User: The target is a MoaD/ThiS family protein from the TACK group: MSRWGSMKIKVFNPLSEKLGFKEKEVHLVAPIKVKDIEVLSEVRLEDYLISKNKREIITSEAEVSEQDEIWILPIVDGG

The starting binder is a nanobody (VHH): DVQLQASGGGSVQAGGSLRLSCVASQNIEDMDYMGWYRQVPGSQRERVALILGEVTHYAGSVEGRFTISRDNAKNSIYLQMNNLKPEDSAVYYCRAHLGESYWGQGTQVTVSS

A model of the two together, with the target as the first chain:
């Protein structure tokens, strides 16, 4: 029996310090919007650039699924 | 530590072109991301262009005029700046992120009308 799928989230400073992780796996059974991901629920996603699979920039309204990797990057210079 | 050396700045009339280069001391394929930033005195440094994997992203004010590119064999990224405007005048910095951010020394771009 294979495990349910998971997606990866990578965040960078200063957000990673606020959230307490640099990388997190999130287990999904169905596609979900980025804004609905629980570990990101306190993040103002409009303040960030969101990369999907290092191939496209998406909005917080875009759906992601198991096997996707998203990176949450700062829009302004802050480290 | 990652060491970055930016070059290619200069003075040009509006409508002209410049190409900035940034050479890294480590394999740029290992970076989380790289980019170009600019700063005018009294303002915070702003992102101009970002490259990460197959993705490039640009500030709206330069989209369509600037192109970021990468040459892994030379451990370099570039910024081709076309149709330059006086508001593009700034010190330009390259950045590499590998666990933390590393910055090159700035290169001045001055665009006269």
């Amino acid at each position: 029996m294979s495990r349910w799928g998971s997606m990866k989230i990578k965040v960078f400073n200063p957000l990673s310090e606020k959230l307490g992780f640099k990388e997190k796996e999130v287990h999904l059974v169905a596609p979900i919007k980025v804004k609905d991901i629980e570990v990101l629920s306190e993040v103002r996603l409009e303040d960030y650039l969101i990369s999907k699979n290092k191939r496209e920039i998406i909005t917080s309204e875009a759906e992601v699924s198991e096997q996707d990797e998203i990176w949450i990057l700062p829009i302004v210079d802050g480290g | 530590d990652v060491q970055l050396q930016a070059s290619g700045g200069g003075s040009v009339q509006a409508g002209g072109s410049l190409r900035l280069s940034c050479v890294a001391s480590q394999n740029i394929e290992d970076m989380d991301y790289m980019g170009w930033y600019r700063q005018v005195p009294g303002s915070q440094r702003e992102r101009v262009a970002l490259i990460l994997g197959e993705v490039t992203h640009y500030a709206g004010s330069v989209e369509g005029r600037f192109t970021i590119s990468r040459d892994n064999a030379k451990n370099s990224i570039y910024l081709q700046m076309n149709n330059l405007k006086p508001e593009d005048s700034a010190v330009y910095y390259c950045r590499a992120h590998l666990g933390e951010s590393y910055w090159g020394q700035g290169t001045q771009v001055t665009v006269s009308s």

Where do they meet?

Reply: Every structure and outcome here is a model's prediction, not a measurement. Numbering runs sequentially along each chain, without an antibody scheme. The binder's CDR1 sits against target K10, F12, W71 and L73, and CDR2 lies along target K54 to I57. CDR3 touches target F12 and, together with the framework, the target's C-terminal tail.

User: Binder H97, in CDR3, packs on target F12. Is it correct that H97N is predicted to outperform the starting design?

Reply: No, it is on par. Asparagine also touches target F12, so the histidine ring seems dispensable. The starting design stays.

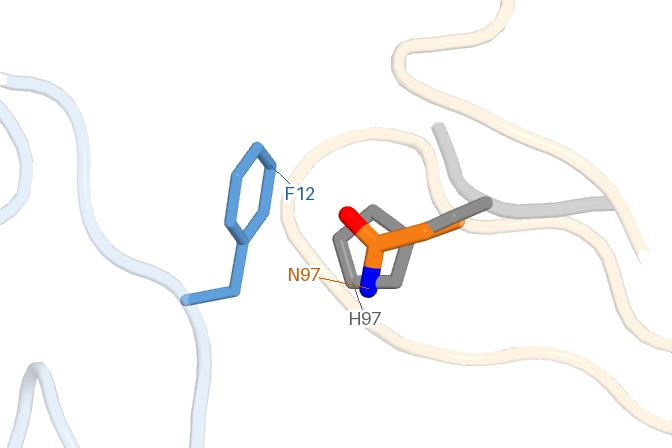
H97N beside target F12, with the old side chain gray, the new one orange and the target's residues blue. Dashes in these pictures mark polar contacts in a single prediction; a bond that most other predictions lack is treated as absent in the text.

User: What's H97W likely to do to binding?

Reply: Likely nothing, and it is not kept. Tryptophan only grazes target F12, so its larger ring apparently goes unused.

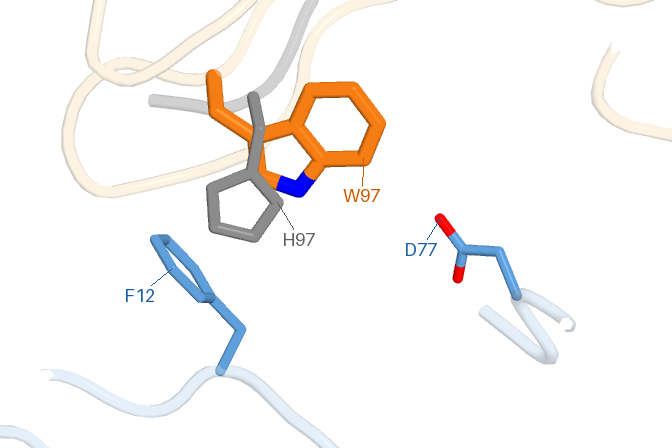
H97W with target F12 and D77.

User: Binder G99, in CDR3, brushes target K22. What happens to predicted binding with G99S?

Reply: It is roughly unchanged. Serine makes the same marginal contact, so glycine stays.

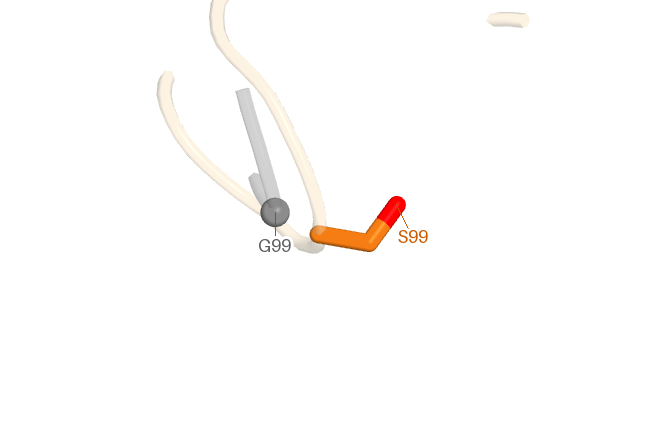
G99S, with no target residue close enough to draw.

User: Describe the change in predicted affinity from H97V, back beside target F12.

Reply: Predicted affinity rises, making this the best design so far. Valine still packs on target F12. A compact nonpolar group may fit that ring well, though the contacts alone don't explain the gain.

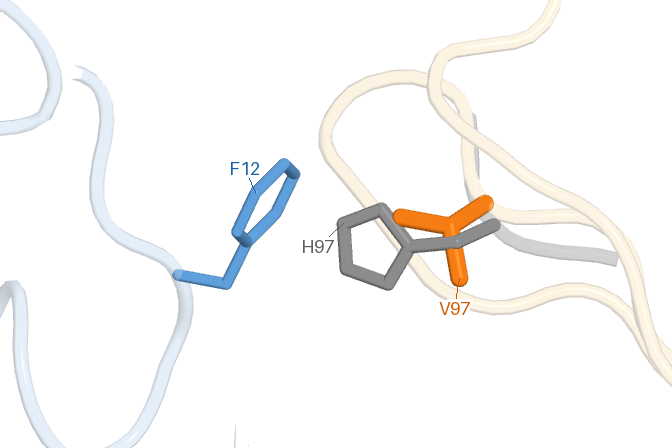
H97V with target F12.

User: In CDR2, binder G53 grazes target K54, V55 packs along target K54 to I57, and H57 touches target L49. True or false: G53Y+V55N+H57V weakens predicted binding.

Reply: True, greatly, and it is dropped. The variant has no reliable modelled pose, so neither new contacts nor a single culprit can be identified.

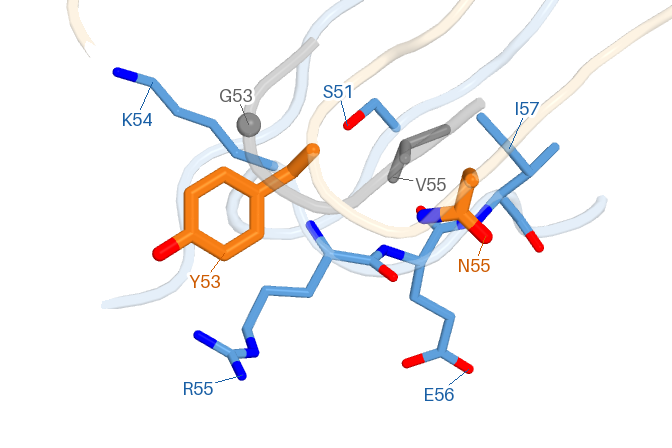
V55N and G53Y with target S51 and K54 to I57.

User: Binder Y33 in CDR1 packs on target F12 and L73, L52 in CDR2 on target K54, W71 and L73, and E100 in CDR3 skims target K22. Is predicted binding impaired by Y33M+L52F+E100W?

Reply: Yes, severely, so the H97V design stays. The model cannot place this binder with confidence, and the three effects cannot be separated.

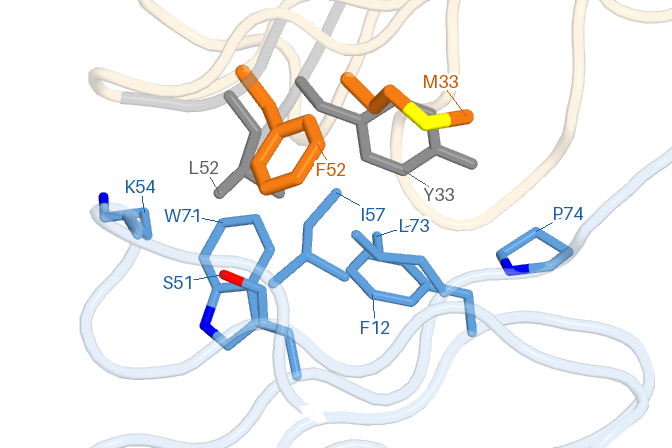
L52F and Y33M with target residues including F12, W71 and L73.

User: Take L52F alone, against target K54, W71 and L73. Is it predicted to outperform the best design so far?

Reply: Yes, and it is carried forward. Phenylalanine keeps those contacts and adds target S51, probably covering this largely hydrophobic patch more fully. L52F by itself therefore doesn't explain the preceding loss.

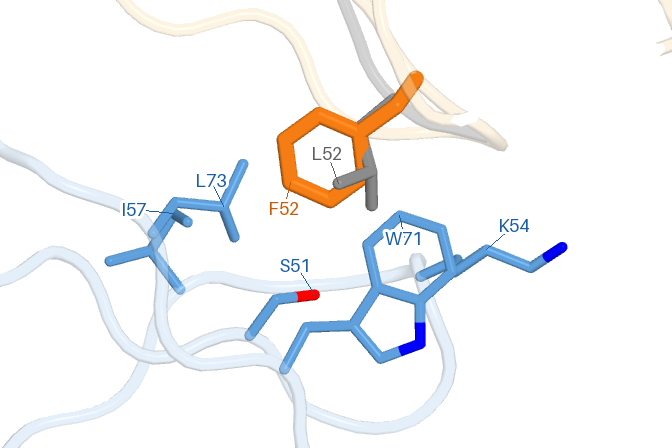
L52F with target S51, K54, I57, W71 and L73.

User: Binder D32, in CDR1, forms a salt bridge with target K10 and packs on target F12. What's D32E likely to do to binding?

Reply: Likely nothing, so it is not adopted. Glutamate keeps both interactions and also packs on target K10 and W71. Either acid seems able to reach the lysine.

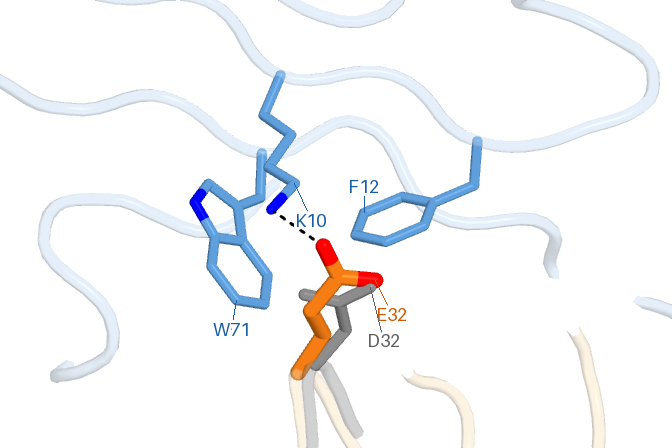
D32E with target K10, F12 and W71.

User: What happens to predicted binding if H57N replaces the binder histidine resting on target L49?

Reply: It stays about level, and histidine remains. Asparagine still touches target L49. Elsewhere, binder R47 loses its hydrogen bonds to the backbone of target P74 and I75, and binder Y37 leaves target D77, at no evident cost.

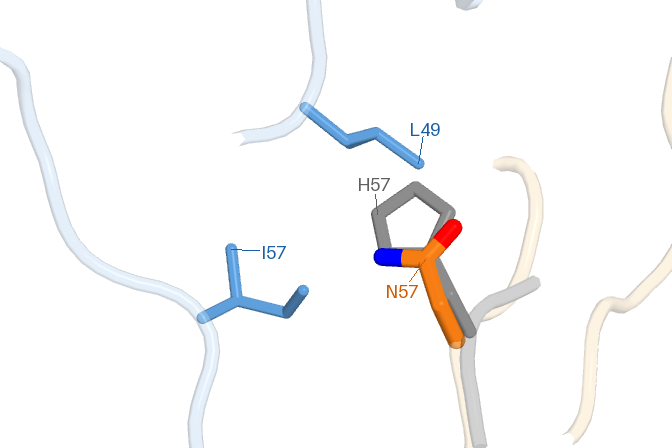
H57N with target L49 and I57.

User: Binder Y33 lies on target F12 and L73. Describe the change in predicted affinity from Y33F.

Reply: Predicted affinity falls, so tyrosine stays. Phenylalanine touches the same residues. The hydroxyl may help in this setting, but the contacts don't show how.

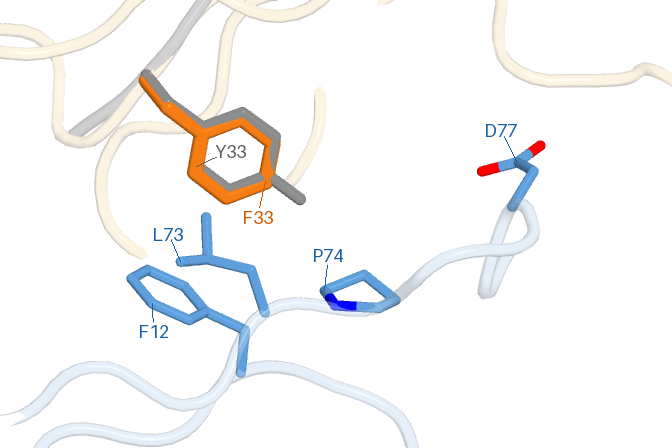
Y33F with target F12, L73, P74 and D77.

User: Binder V55 packs along target K54 to I57. True or false: V55L weakens predicted binding.

Reply: True, by a lot, and it is discarded. Leucine keeps those contacts, but binder F52 loses its packing on target K54 and W71. The longer side chain may push CDR2 out of position.

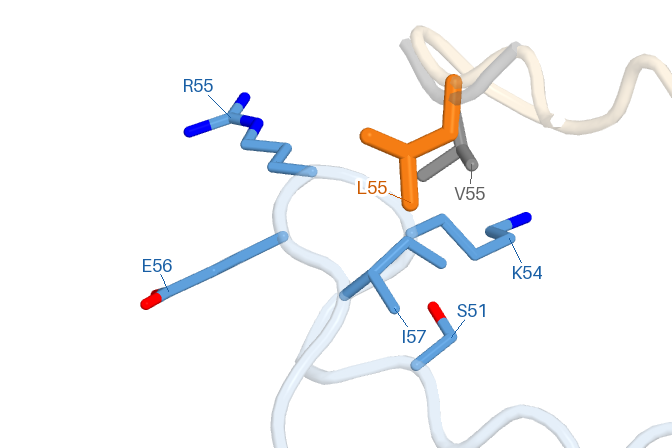
V55L with target S51 and K54 to I57.

User: Binder D32, Y33 and V97 all touch target F12, with D32 also pairing with target K10 and Y33 touching target L73. Is predicted binding impaired by D32E+Y33F+V97E?

Reply: Not at all; it is enhanced, and this becomes the best design so far. The mutated positions keep those contacts, while E32 adds target W71 and F33 adds target P74.

The binder's framework also rearranges along the tail. Y37 leaves target D77 and hydrogen-bonds to the backbone of target P74, Q44 packs on target V76, and R45 pairs backbones with target D77. R47 gives up its earlier bonds to target P74 and I75. Alone, D32E is neutral and Y33F unfavorable, so the gain may come from V97E or from the combination.

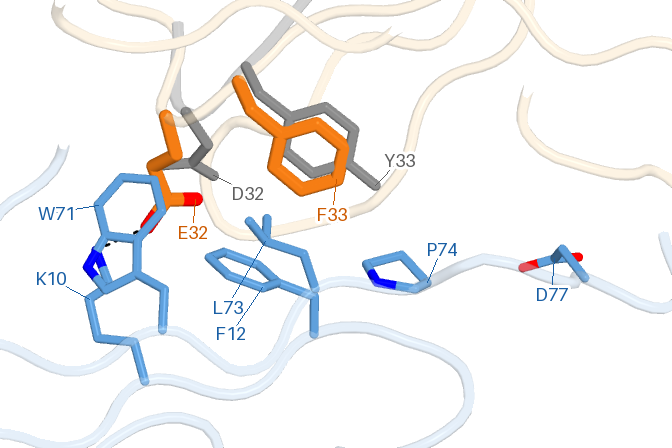
D32E and Y33F with target K10, F12, W71, L73, P74 and D77.

User: Binder G53 only brushes target K54. Is it correct that G53I is predicted to outperform this design?

Reply: No, it underperforms badly and is dropped. Isoleucine packs on target K54, but binder E54 loses its backbone hydrogen bond to that residue. Binder F52 also leaves target W71, and binder R45 leaves target G79. The loop may need a backbone shape that glycine adopts most easily.

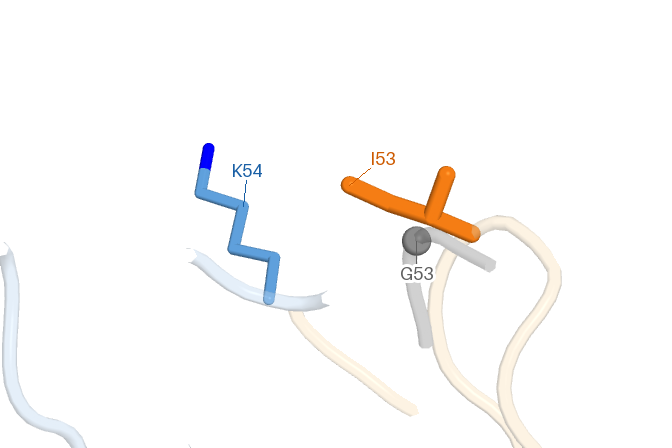
G53I with target K54.

User: Binder E32 pairs with target K10, G53 grazes target K54, and S101 in CDR3 grazes target N13. What's E32D+G53N+S101L likely to do to binding?

Reply: Likely diminish it sharply, so none is kept. D32 retains the salt bridge, L101 packs on target N13, and N53 hydrogen-bonds to the backbone of target K54. Yet binder E54 again loses its own bond there. That echoes G53I and suggests position 53, without isolating it.

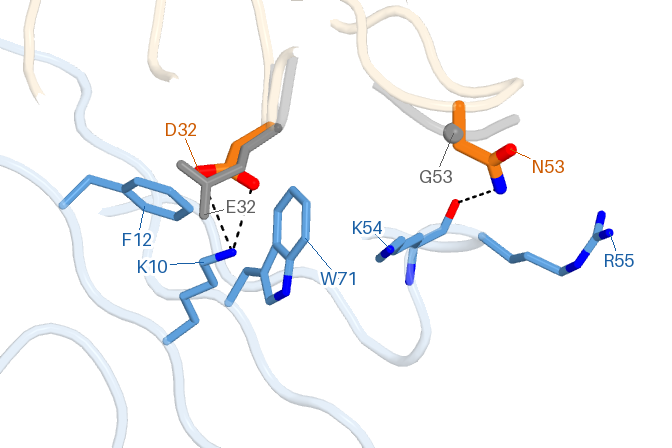
E32D and G53N with target K10, F12, K54, R55 and W71.

User: Binder Y58, in CDR2, has no lasting target contact. What happens to predicted binding with Y58L?

Reply: It gets weaker, so tyrosine stays. Leucine makes no steady contact either, leaving the loss unexplained by the interface. Tyrosine may support the nanobody's own structure.

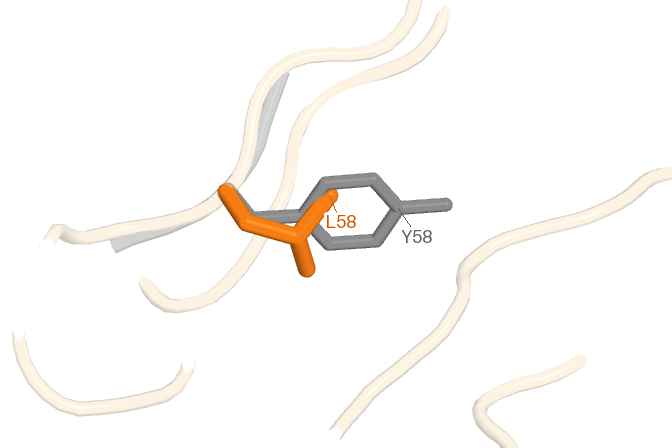
Y58L, with no target residue close enough to draw.

User: Binder E97 packs on target F12. Describe the change in predicted affinity from E97Q.

Reply: Predicted affinity falls steeply, and glutamate stays. Glutamine still touches target F12, but binder Y37, R45 and R47 lose hydrogen bonds to the backbone of target P74, D77 and I75, respectively. The two side chains are similar in shape, so the charge probably helps sustain this arrangement, perhaps indirectly.

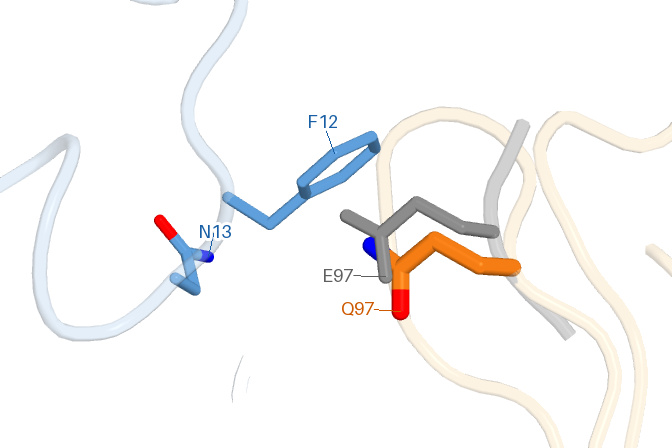
E97Q with target F12 and N13.

User: Binder V55 now touches target R55 and I57, E97 touches target F12, and E100 skims target K22. True or false: V55M+E97M+E100S weakens predicted binding.

Reply: True, greatly, and it is set aside. M55 spreads along target K54 to I57, M97 stays on target F12, and S100 has no steady partner. Framework contacts with target P74, G78 and G79 disappear. The result fits both V55L and E97Q, but no one mutation can be blamed.

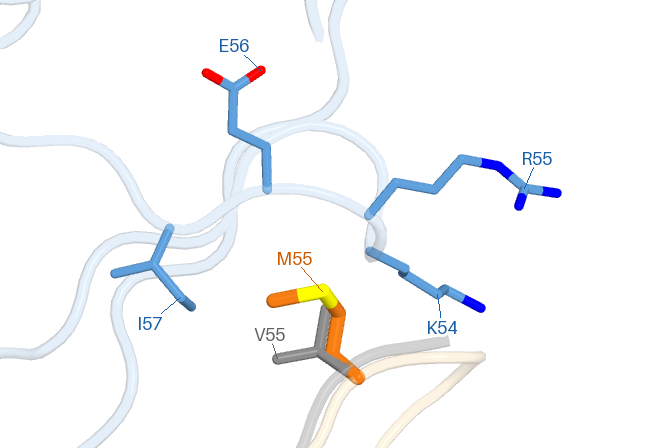
V55M with target K54, R55, E56 and I57.

User: Binder S101 lightly touches target N13. Is predicted binding impaired by S101T?

Reply: No, it is enhanced, and the mutation is kept. Threonine also only grazes target N13, so that contact doesn't explain the gain. Its branched side chain might steady CDR3.

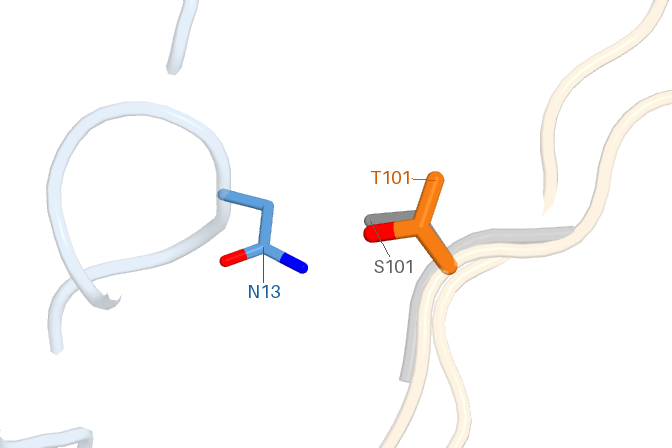
S101T with target N13.

User: Which design is best overall?

Reply: The S101T variant, which differs from the start by D32E+Y33F+L52F+H97E+S101T. It is predicted to bind far better, with a confidently modelled interface.

Its sequence is: DVQLQASGGGSVQAGGSLRLSCVASQNIEDMEFMGWYRQVPGSQRERVALIFGEVTHYAGSVEGRFTISRDNAKNSIYLQMNNLKPEDSAVYYCRAELGETYWGQGTQVTVSS

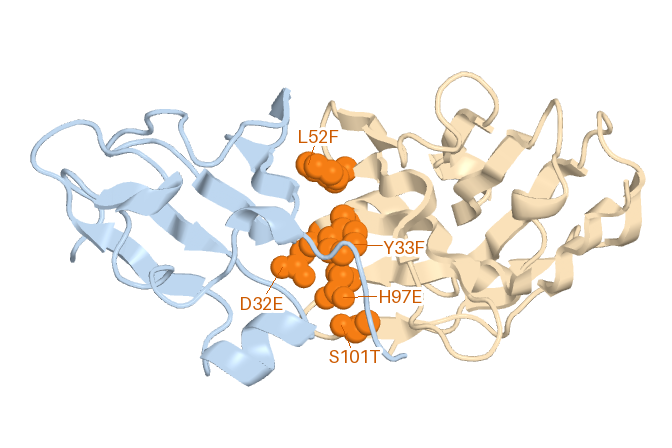
The whole final complex, with the target pale blue, the binder pale orange and side chains that differ from the start as orange spheres.

User: What does this target want from a binder?

Reply: The predictions favor aromatic side chains at binder positions 33 and 52, covering target F12, W71 and L73, and an acid at 32 for target K10. F33 is favored only in combination with E32 and E97.

In CDR2, they favor keeping G53, V55 and Y58, with binder E54 bonded to the backbone of target K54 and forming a salt bridge with target R55. In CDR3, they favor E97 and T101, in a design where binder R95 pairs with target D77 and binder E100 with target K22. Framework Y37, R45 and R47 hold the backbone of the target's tail.

They disfavor adding a side chain at binder position 53, lengthening the one at 55, or neutralizing E97 once the framework has settled into this arrangement.